Reading a Designed Interface on an HTH HARE-Type Domain

One lysine stands out at this site: a positive charge at the edge of a greasy, glycine-bearing helical surface. The target is an HTH HARE-type domain-containing protein from Salinicola, and the sequence shown may be one domain of it. The binder is an 81-residue minibinder. Both structures and outcomes are computed, not measured, so every statement about binding is a model's prediction.

Target sequence: MTILTFPQHNRVDLMQLTLGVLGNGPASAEDISEILAKKGYHGFSAEGVEQAIDGLRRNGYPIESDGDVYWLGDSPKGAA
Starting binder, the first baseline: SYIDELKQMFDEMLEQLKNSPDKDERFDIFVDVDAYGLSFIDEAEKEYKDDDEEILKATEELVQAFMMKAFKIYVKANRQQ

A model of the two together, with the target as the first chain:
């Protein structure tokens, strides 16, 4: 019997949540915050999402922007 | 071995992600891979912190490698929808 269970959610990584939303399509930081709240991940402001995006870009994830909306470009290539 | 068992468990999660037909389910699985990875790093730190730095490093590298694989699978599946 396979049961889908959530692991113990002591800490939720906003960078991973943000990446998950951007993997579904383009979104602004405000859009990401609202989508996460609808999924039950409350308490993440648009400002917090912006900081997470900065962290993701520093880690080599190909996040592009027009100044408001963010989206995933090509595949991640790492630091090199 | 411990490392081989972790690889097998992550491979099973990646296969579930790859075969999921629903974007909301794929999101949940994608987040779950991260949660499991963080849990394994936390447990490895508790068990091996002062005794075996190489096992801890191998665990961290394995988790990061599987997180990148999960990301690539997730994006590919979403774009094919």
């Amino acid at each position: 019997m396979t049961i889908l269970t959530f692991p113990q959610h002591n800490r939720v990584d906003l960078m991973q949540l943000t990446l998950g939303v951007l993997g579904n399509g383009p979104a602004s930081a405000e859009d990401i915050s609202e989508i996460l709240a609808k999924k039950g991940y409350h308490g993440f402001s648009a400002e917090g999402v912006e900081q997470a995006i900065d962290g993701l870009r520093r880690n080599g994830y190909p996040i592009e922007s027009d100044g408001d909306v963010y989206w995933l470009g090509d595949s991640p290539k790492g630091a090199a | 071995s411990y490392i081989d068992e972790l690889k097998q468990m992550f491979d099973e999660m990646l296969e579930q992600l790859k075969n999921s037909p629903d974007k909301d389910e794929r999101f949940d699985i994608f987040v779950d891979v991260d949660a499991y990875g963080l849990s394994f790093i936390d447990e490895a730190e508790k068990e091996y912190k002062d005794d075996d730095e190489e096992i801890l490093k191998a665990t961290e590298e394995l988790v990061q490698a599987f997180m990148m694989k999960a990301f690539k699978i997730y994006v590919k599946a979403n774009r094919q929808q």

The lysine is target Lys39. In the starting model, binder Asp24 forms a salt bridge with it, while binder Phe27, Phe30 and Phe71 cover the greasy surface around target Leu17, Leu19 and Val21. Each variant below changes the current baseline.

1. What happens with L38N + E60K + Y74A? On helix 2, Leu38 lies near target Asp13 with little contact. On helix 3, Glu60 has no steady partner, while Tyr74 packs on target Gly20 and Gly23 and its side chain hydrogen-bonds to Gly20's backbone and to Asn24.
Result: the variant ranks far lower, and the baseline stays. The model no longer places the binder with confidence, so there are no new contacts to read, and the three mutations cannot be separated.

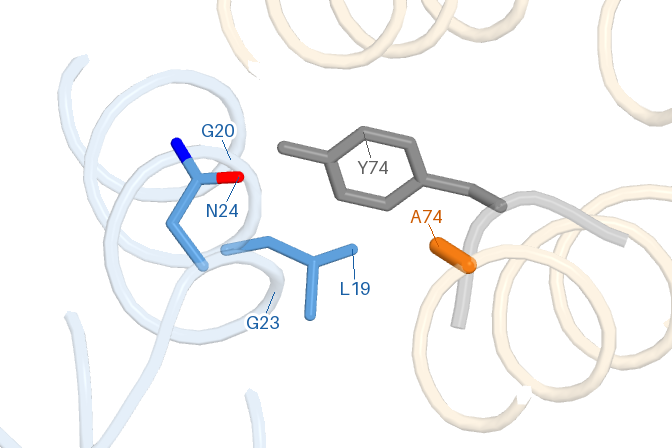
Y74A near target Leu19, Gly20, Gly23 and Asn24, with the old side chain gray, the new one orange and the target's residues blue. Throughout, dashed lines are the polar contacts of just the one model drawn; the description keeps to bonds found in a majority of the models.

2. Can F27I + F30Y keep the greasy contact? Both positions are on helix 2. Phe27 packs on target Leu17, Gly20, Val21 and Lys39; Phe30 packs on Gln16, Leu19 and Gly20, and its backbone hydrogen-bonds to Gln16.
Result: this pair is expected to be a far weaker binder, so the baseline is unchanged. The predicted placement is again unreliable. One swap loses an aromatic ring and the other adds a polar hydroxyl, but the model doesn't say which matters.

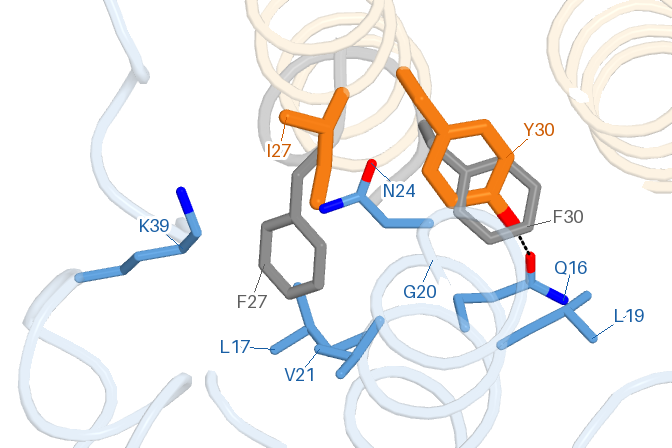
F27I and F30Y beside target residues including Gln16, Leu17, Leu19, Gly20, Val21 and Lys39.

3. Does M68Y change much? Met68, on helix 3, packs on target Tyr61.
Result: the variant ranks about level with the baseline, which is kept. Tyr68 still packs on Tyr61, perhaps because either side chain offers enough greasy surface.

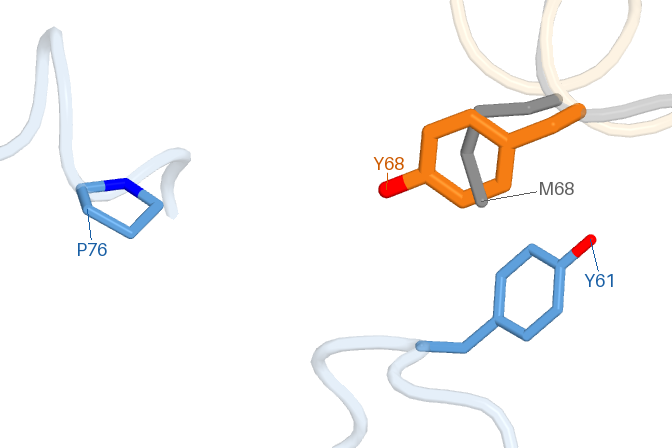
M68Y with target Tyr61 and Pro76.

4. How much does the ring at position 27 matter? F27L tests it alone, replacing the Phe27 that rests on target Leu17, Gly20, Val21 and Lys39.
Result: the modelled interaction gets far weaker, and the baseline holds. Leu27 keeps only Gly20 and Lys39, and the whole pose moves. Asp28 takes over the Lys39 salt bridge from Asp24, and Phe30 loses its contacts with Gln16. Leucine probably cannot replace the flat aromatic surface.

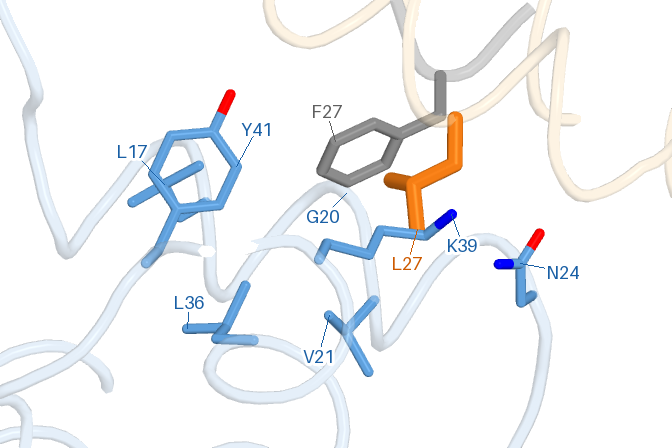
F27L near target Leu17, Gly20, Val21, Leu36, Lys39 and Tyr41.

5. Could a charge work at position 71? F71R replaces a helix 3 phenylalanine that packs on target Leu19, Tyr61, Pro62 and Leu72.
Result: it underperforms in silico by a wide margin; the baseline remains. Arg71 gains a hydrogen bond to Gln16 but loses Pro62 and Leu72. The pose shifts, and Met68 leaves Tyr61. A charged side chain likely suits this greasy patch poorly.

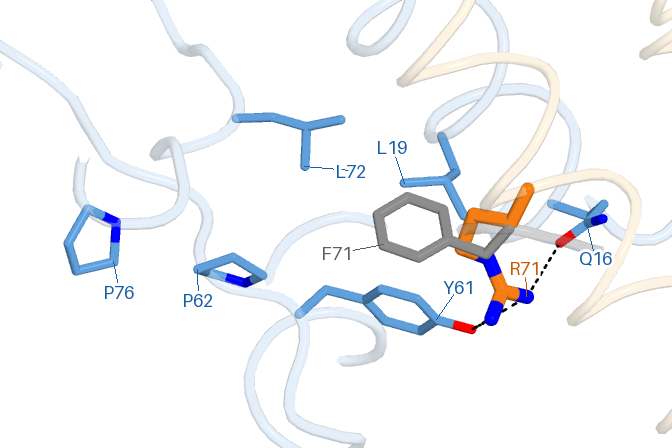
F71R among target Gln16, Leu19, Tyr61, Pro62, Leu72 and Pro76.

6. What do K23S + L38N + S39Y do together on helix 2? Lys23 only grazes target Asn24, Leu38 only grazes Asp13, and Ser39 has no steady contact.
Result: the variant outperforms the baseline in silico and replaces it. Ser23 hydrogen-bonds to Asn24, the Asn38 side chain to Arg11's backbone, and Tyr39 packs on Phe6 and Arg11. Three near-idle positions gain partners, which may explain the gain, though its shares are unknown.

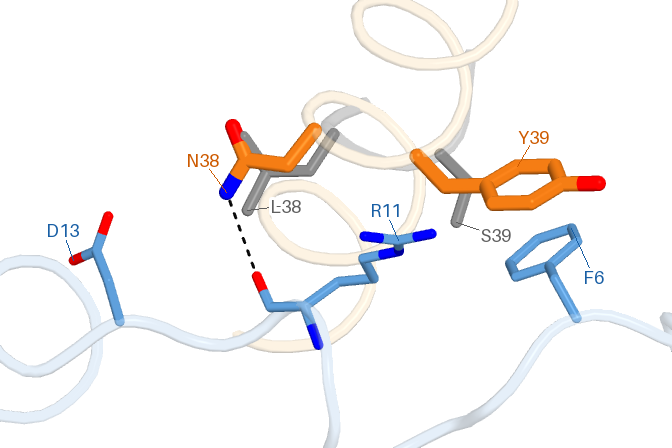
L38N and S39Y near target Phe6, Arg11 and Asp13.

7. What if bulk and grease increase, with F30L + D42F + Y74W? Phe30 has the contacts described earlier, Asp42 on helix 2 forms a salt bridge with target Arg11, and Tyr74 packs on Gly20 and Gly23 while hydrogen-bonding to Gly20's backbone.
Result: the combination is expected to hurt badly, so the baseline stays. No dependable pose emerges. Losing the Asp42 charge may contribute, but nothing isolates it.

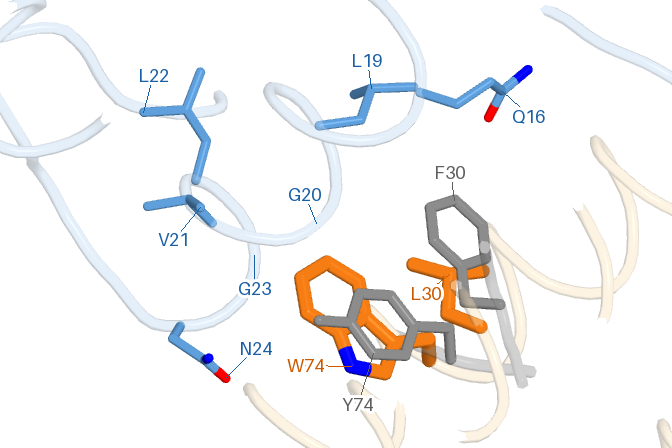
F30L and Y74W around target residues including Gln16, Leu19, Gly20 and Gly23.

8. Does V31I + D34A suit helix 2? Val31 packs on target Val12 and Leu17. Asp34 packs on Gln16 but sits close to Asp13, another negative charge.
Result: this variant ranks higher and becomes the baseline. Ile31 and Ala34 keep their partners. Asn38 gains a hydrogen bond to Gln16, while Phe30 loses its contacts there. Relief of the repulsion near Asp13 is a plausible reason, though V31I may share the credit.

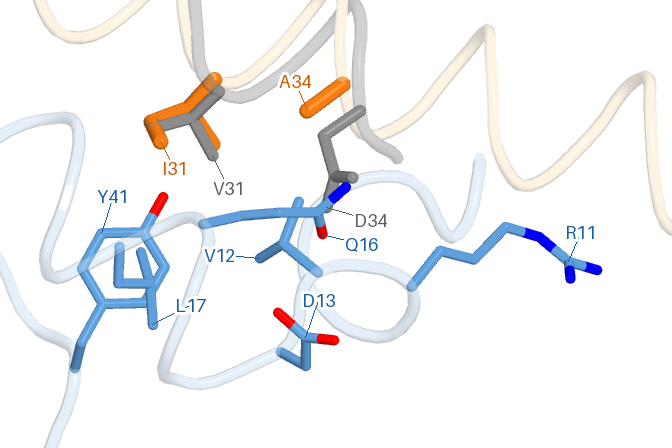
V31I and D34A near target Arg11, Val12, Asp13, Gln16, Leu17 and Tyr41.

9. Can smaller or more polar side chains serve in F27T + Y36I + Y74H? Phe27 packs on target Gly20, Val21 and Lys39, Tyr36 on helix 2 packs on Phe6, and Tyr74 sits on Gly20 and Gly23 with its hydrogen bond to Gly20's backbone.
Result: it is expected to be a far weaker binder, and the baseline carries on. Thr27 and His74 keep their neighbors, and both hydrogen-bond to Gly20's backbone, but Ile36 loses Phe6. The contact list alone doesn't explain so large a drop; the lost ring at position 27 may be part of it.

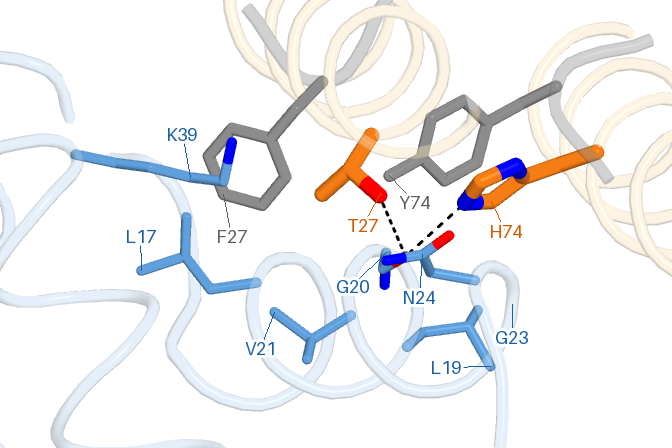
F27T and Y74H near target residues including Leu17, Gly20, Val21, Gly23 and Lys39.

10. What follows from A34G + A35S + Y74F? Ala34 packs on target Gln16, its neighbor Ala35 lies loosely by Gln8 and Val12, and Tyr74 is as before.
Result: the variant ranks lower, and the baseline is retained. Gly34 hardly meets Gln16, Ser35 packs on Phe6 and Arg11, and Phe74 keeps both glycines but loses the hydrogen bond. Phe30 regains Gln16 as Asn38 lets it go. With gains and losses mixed, the cause stays open.

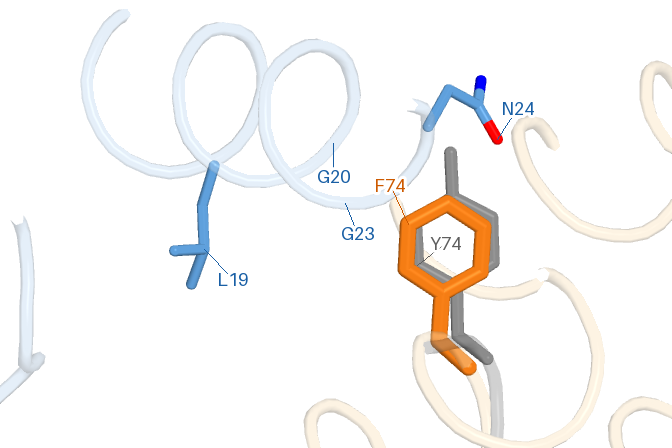
Y74F near target Leu19, Gly20, Gly23 and Asn24.

11. How does the interface take D24S + Y39F + N78K? Asp24 holds the salt bridge with target Lys39, Tyr39 packs on Phe6, and Asn78 on helix 3 packs on Asn24 while its side chain hydrogen-bonds to Gly23's backbone.
Result: the modelled interaction gets much weaker, leaving the baseline in place. Ser24 makes little contact with Lys39, Lys78 little with Gly23, and Phe39 still packs on Phe6. The lost salt bridge is a likely contributor, but not an isolated one.

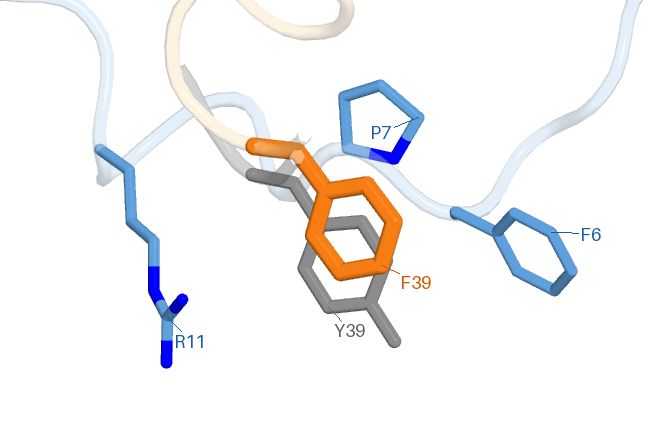
Y39F near target Phe6, Pro7 and Arg11.

12. Is an acid acceptable at position 38? N38E + R79K replaces Asn38, whose side chain hydrogen-bonds to Gln16 and to Arg11's backbone, and helix 3's Arg79, whose side chain hydrogen-bonds to Leu72's backbone.
Result: the pair ranks far lower; the baseline is not replaced. Glu38 now sits near target Asp13, while Lys79 forms a salt bridge with target Asp74. Repulsion between the two acids may be to blame, though R79K changes too.

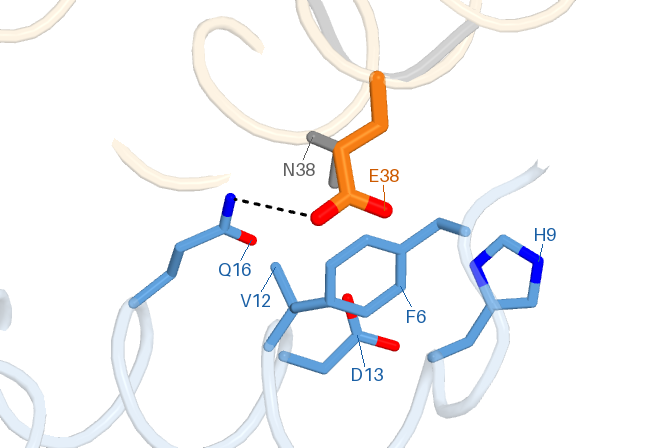
N38E, with the old binder laid onto the new pose, near target Phe6, His9, Val12, Asp13 and Gln16.

13. What does one added hydroxyl do in A34S? Ala34 packs on target Gln16.
Result: this variant underperforms in silico, so the baseline stands. Ser34 still packs on Gln16, but Tyr36 loses Phe6. The added polarity may be unwelcome here, though the contacts give only a thin explanation.

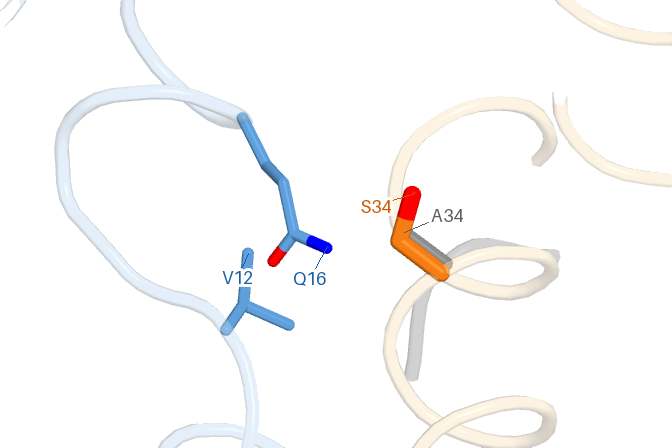
A34S near target Val12 and Gln16.

14. What does Y74A do on its own in this baseline? Tyr74 packs on target Gly20 and Gly23 and hydrogen-bonds to Gly20's backbone.
Result: the mutation is expected to help, and the variant is the new baseline. Ala74 packs only on Gly23. Elsewhere, Ser23's backbone hydrogen-bonds to Asn24 and Phe27 reaches Leu36 and Tyr41, while Asn78 loses its bond to Gly23. The smaller side chain may let the surrounding contacts settle better.

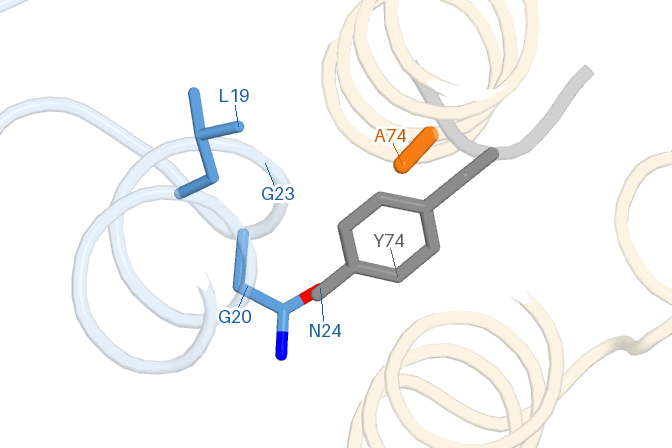
Y74A near target Leu19, Gly20, Gly23 and Asn24.

15. Does a larger ring find a partner in Y36W? Tyr36 now has no steady target contact.
Result: the variant ranks about even, and the baseline is kept. Trp36 packs on target Phe6, but that extra aromatic contact seems to add little.

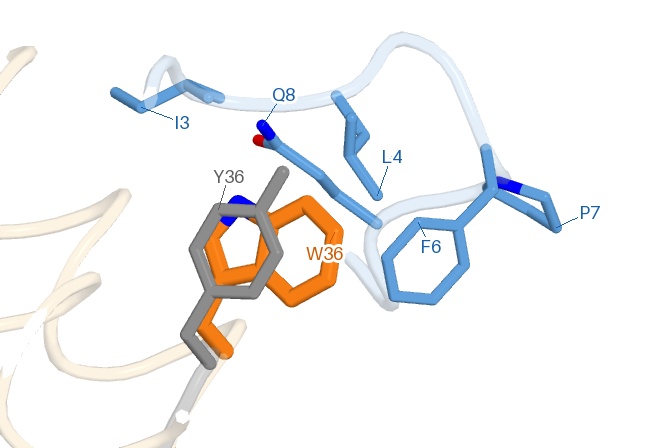
Y36W near target Ile3, Leu4, Phe6, Pro7 and Gln8.

16. Do companions change the picture in E5V + Y36W + Y48F? Glu5 on helix 1 and Tyr36 and Tyr48 on helix 2 all lack steady target contacts.
Result: no clear change is predicted, and the baseline remains. Trp36 packs on target Phe6 and Pro7, while Val5 and Phe48 still touch nothing steadily. These contacts look peripheral.

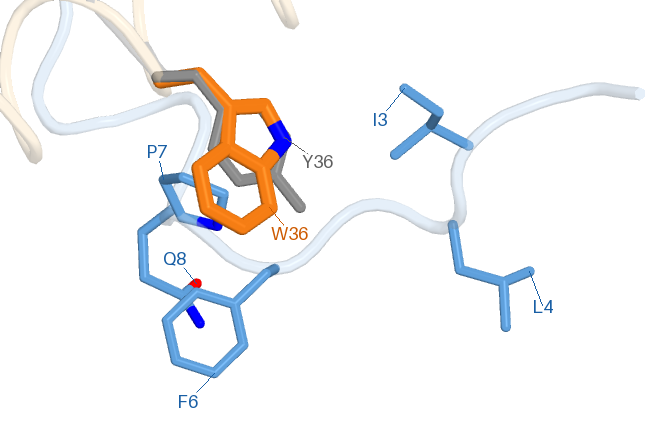
Y36W from the triple variant, near target Ile3, Leu4, Phe6, Pro7 and Gln8.

17. What becomes of K18R + A35S + M68Y? Lys18 on helix 1 has no steady contact, Ala35 sits loosely by target Gln8 and Val12, and Met68 packs on Tyr61 and Pro62.
Result: the variant is expected to be a weaker binder, so the baseline is unchanged. Ser35 hydrogen-bonds to Asn10's backbone and Tyr68 to Asn59's, with Tyr68 packing on Tyr61 and Pro76. These added bonds don't explain the decline.

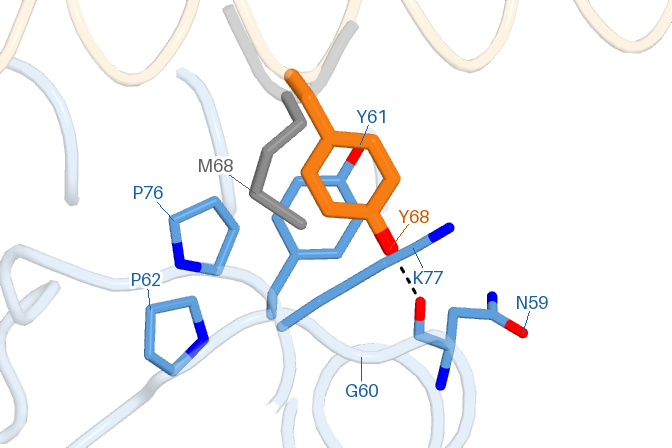
M68Y near target Asn59, Gly60, Tyr61, Pro62, Pro76 and Lys77.

The overall best is the variant from paragraph 14, carrying K23S + V31I + D34A + L38N + S39Y + Y74A. It is predicted to be a far stronger binder than the start.

Final binder: SYIDELKQMFDEMLEQLKNSPDSDERFDIFIDVAAYGNYFIDEAEKEYKDDDEEILKATEELVQAFMMKAFKIAVKANRQQ

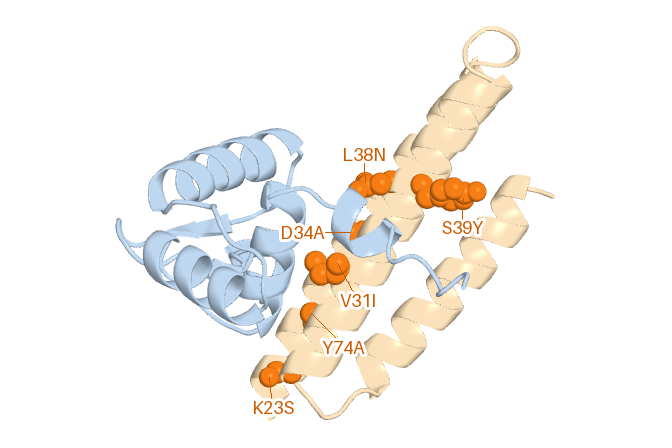
The whole final complex, with the target pale blue, the binder pale orange and the side chains that differ from the start as orange spheres.

What this target wants from a binder

The predictions favor aromatic rings over the greasy surface. Phe27 is the clearest case: leucine alone ranks far lower, as do isoleucine and threonine in company. Phe71 also looks important, since arginine fares badly there. Phe30 probably belongs with them, though its replacements were never tested alone.

Around that core, the predictions favor Asp24 facing Lys39, and Asn78 and Arg79 reaching the target's backbone, but each was changed only alongside other residues. Near Asp13, they favor avoiding acids: alanine suits position 34 better than serine, and asparagine at 38 looks better than glutamate, with some doubt because R79K came too. Ser23 and Tyr39 arrived in a favorable trio, so their separate value is unknown.

At position 74, against the glycines, small alanine is favored over tyrosine; larger rings did poorly, but only in combinations. Positions 36 and 68 tolerate the single aromatic swaps tried, so they seem less pressing places to seek gains.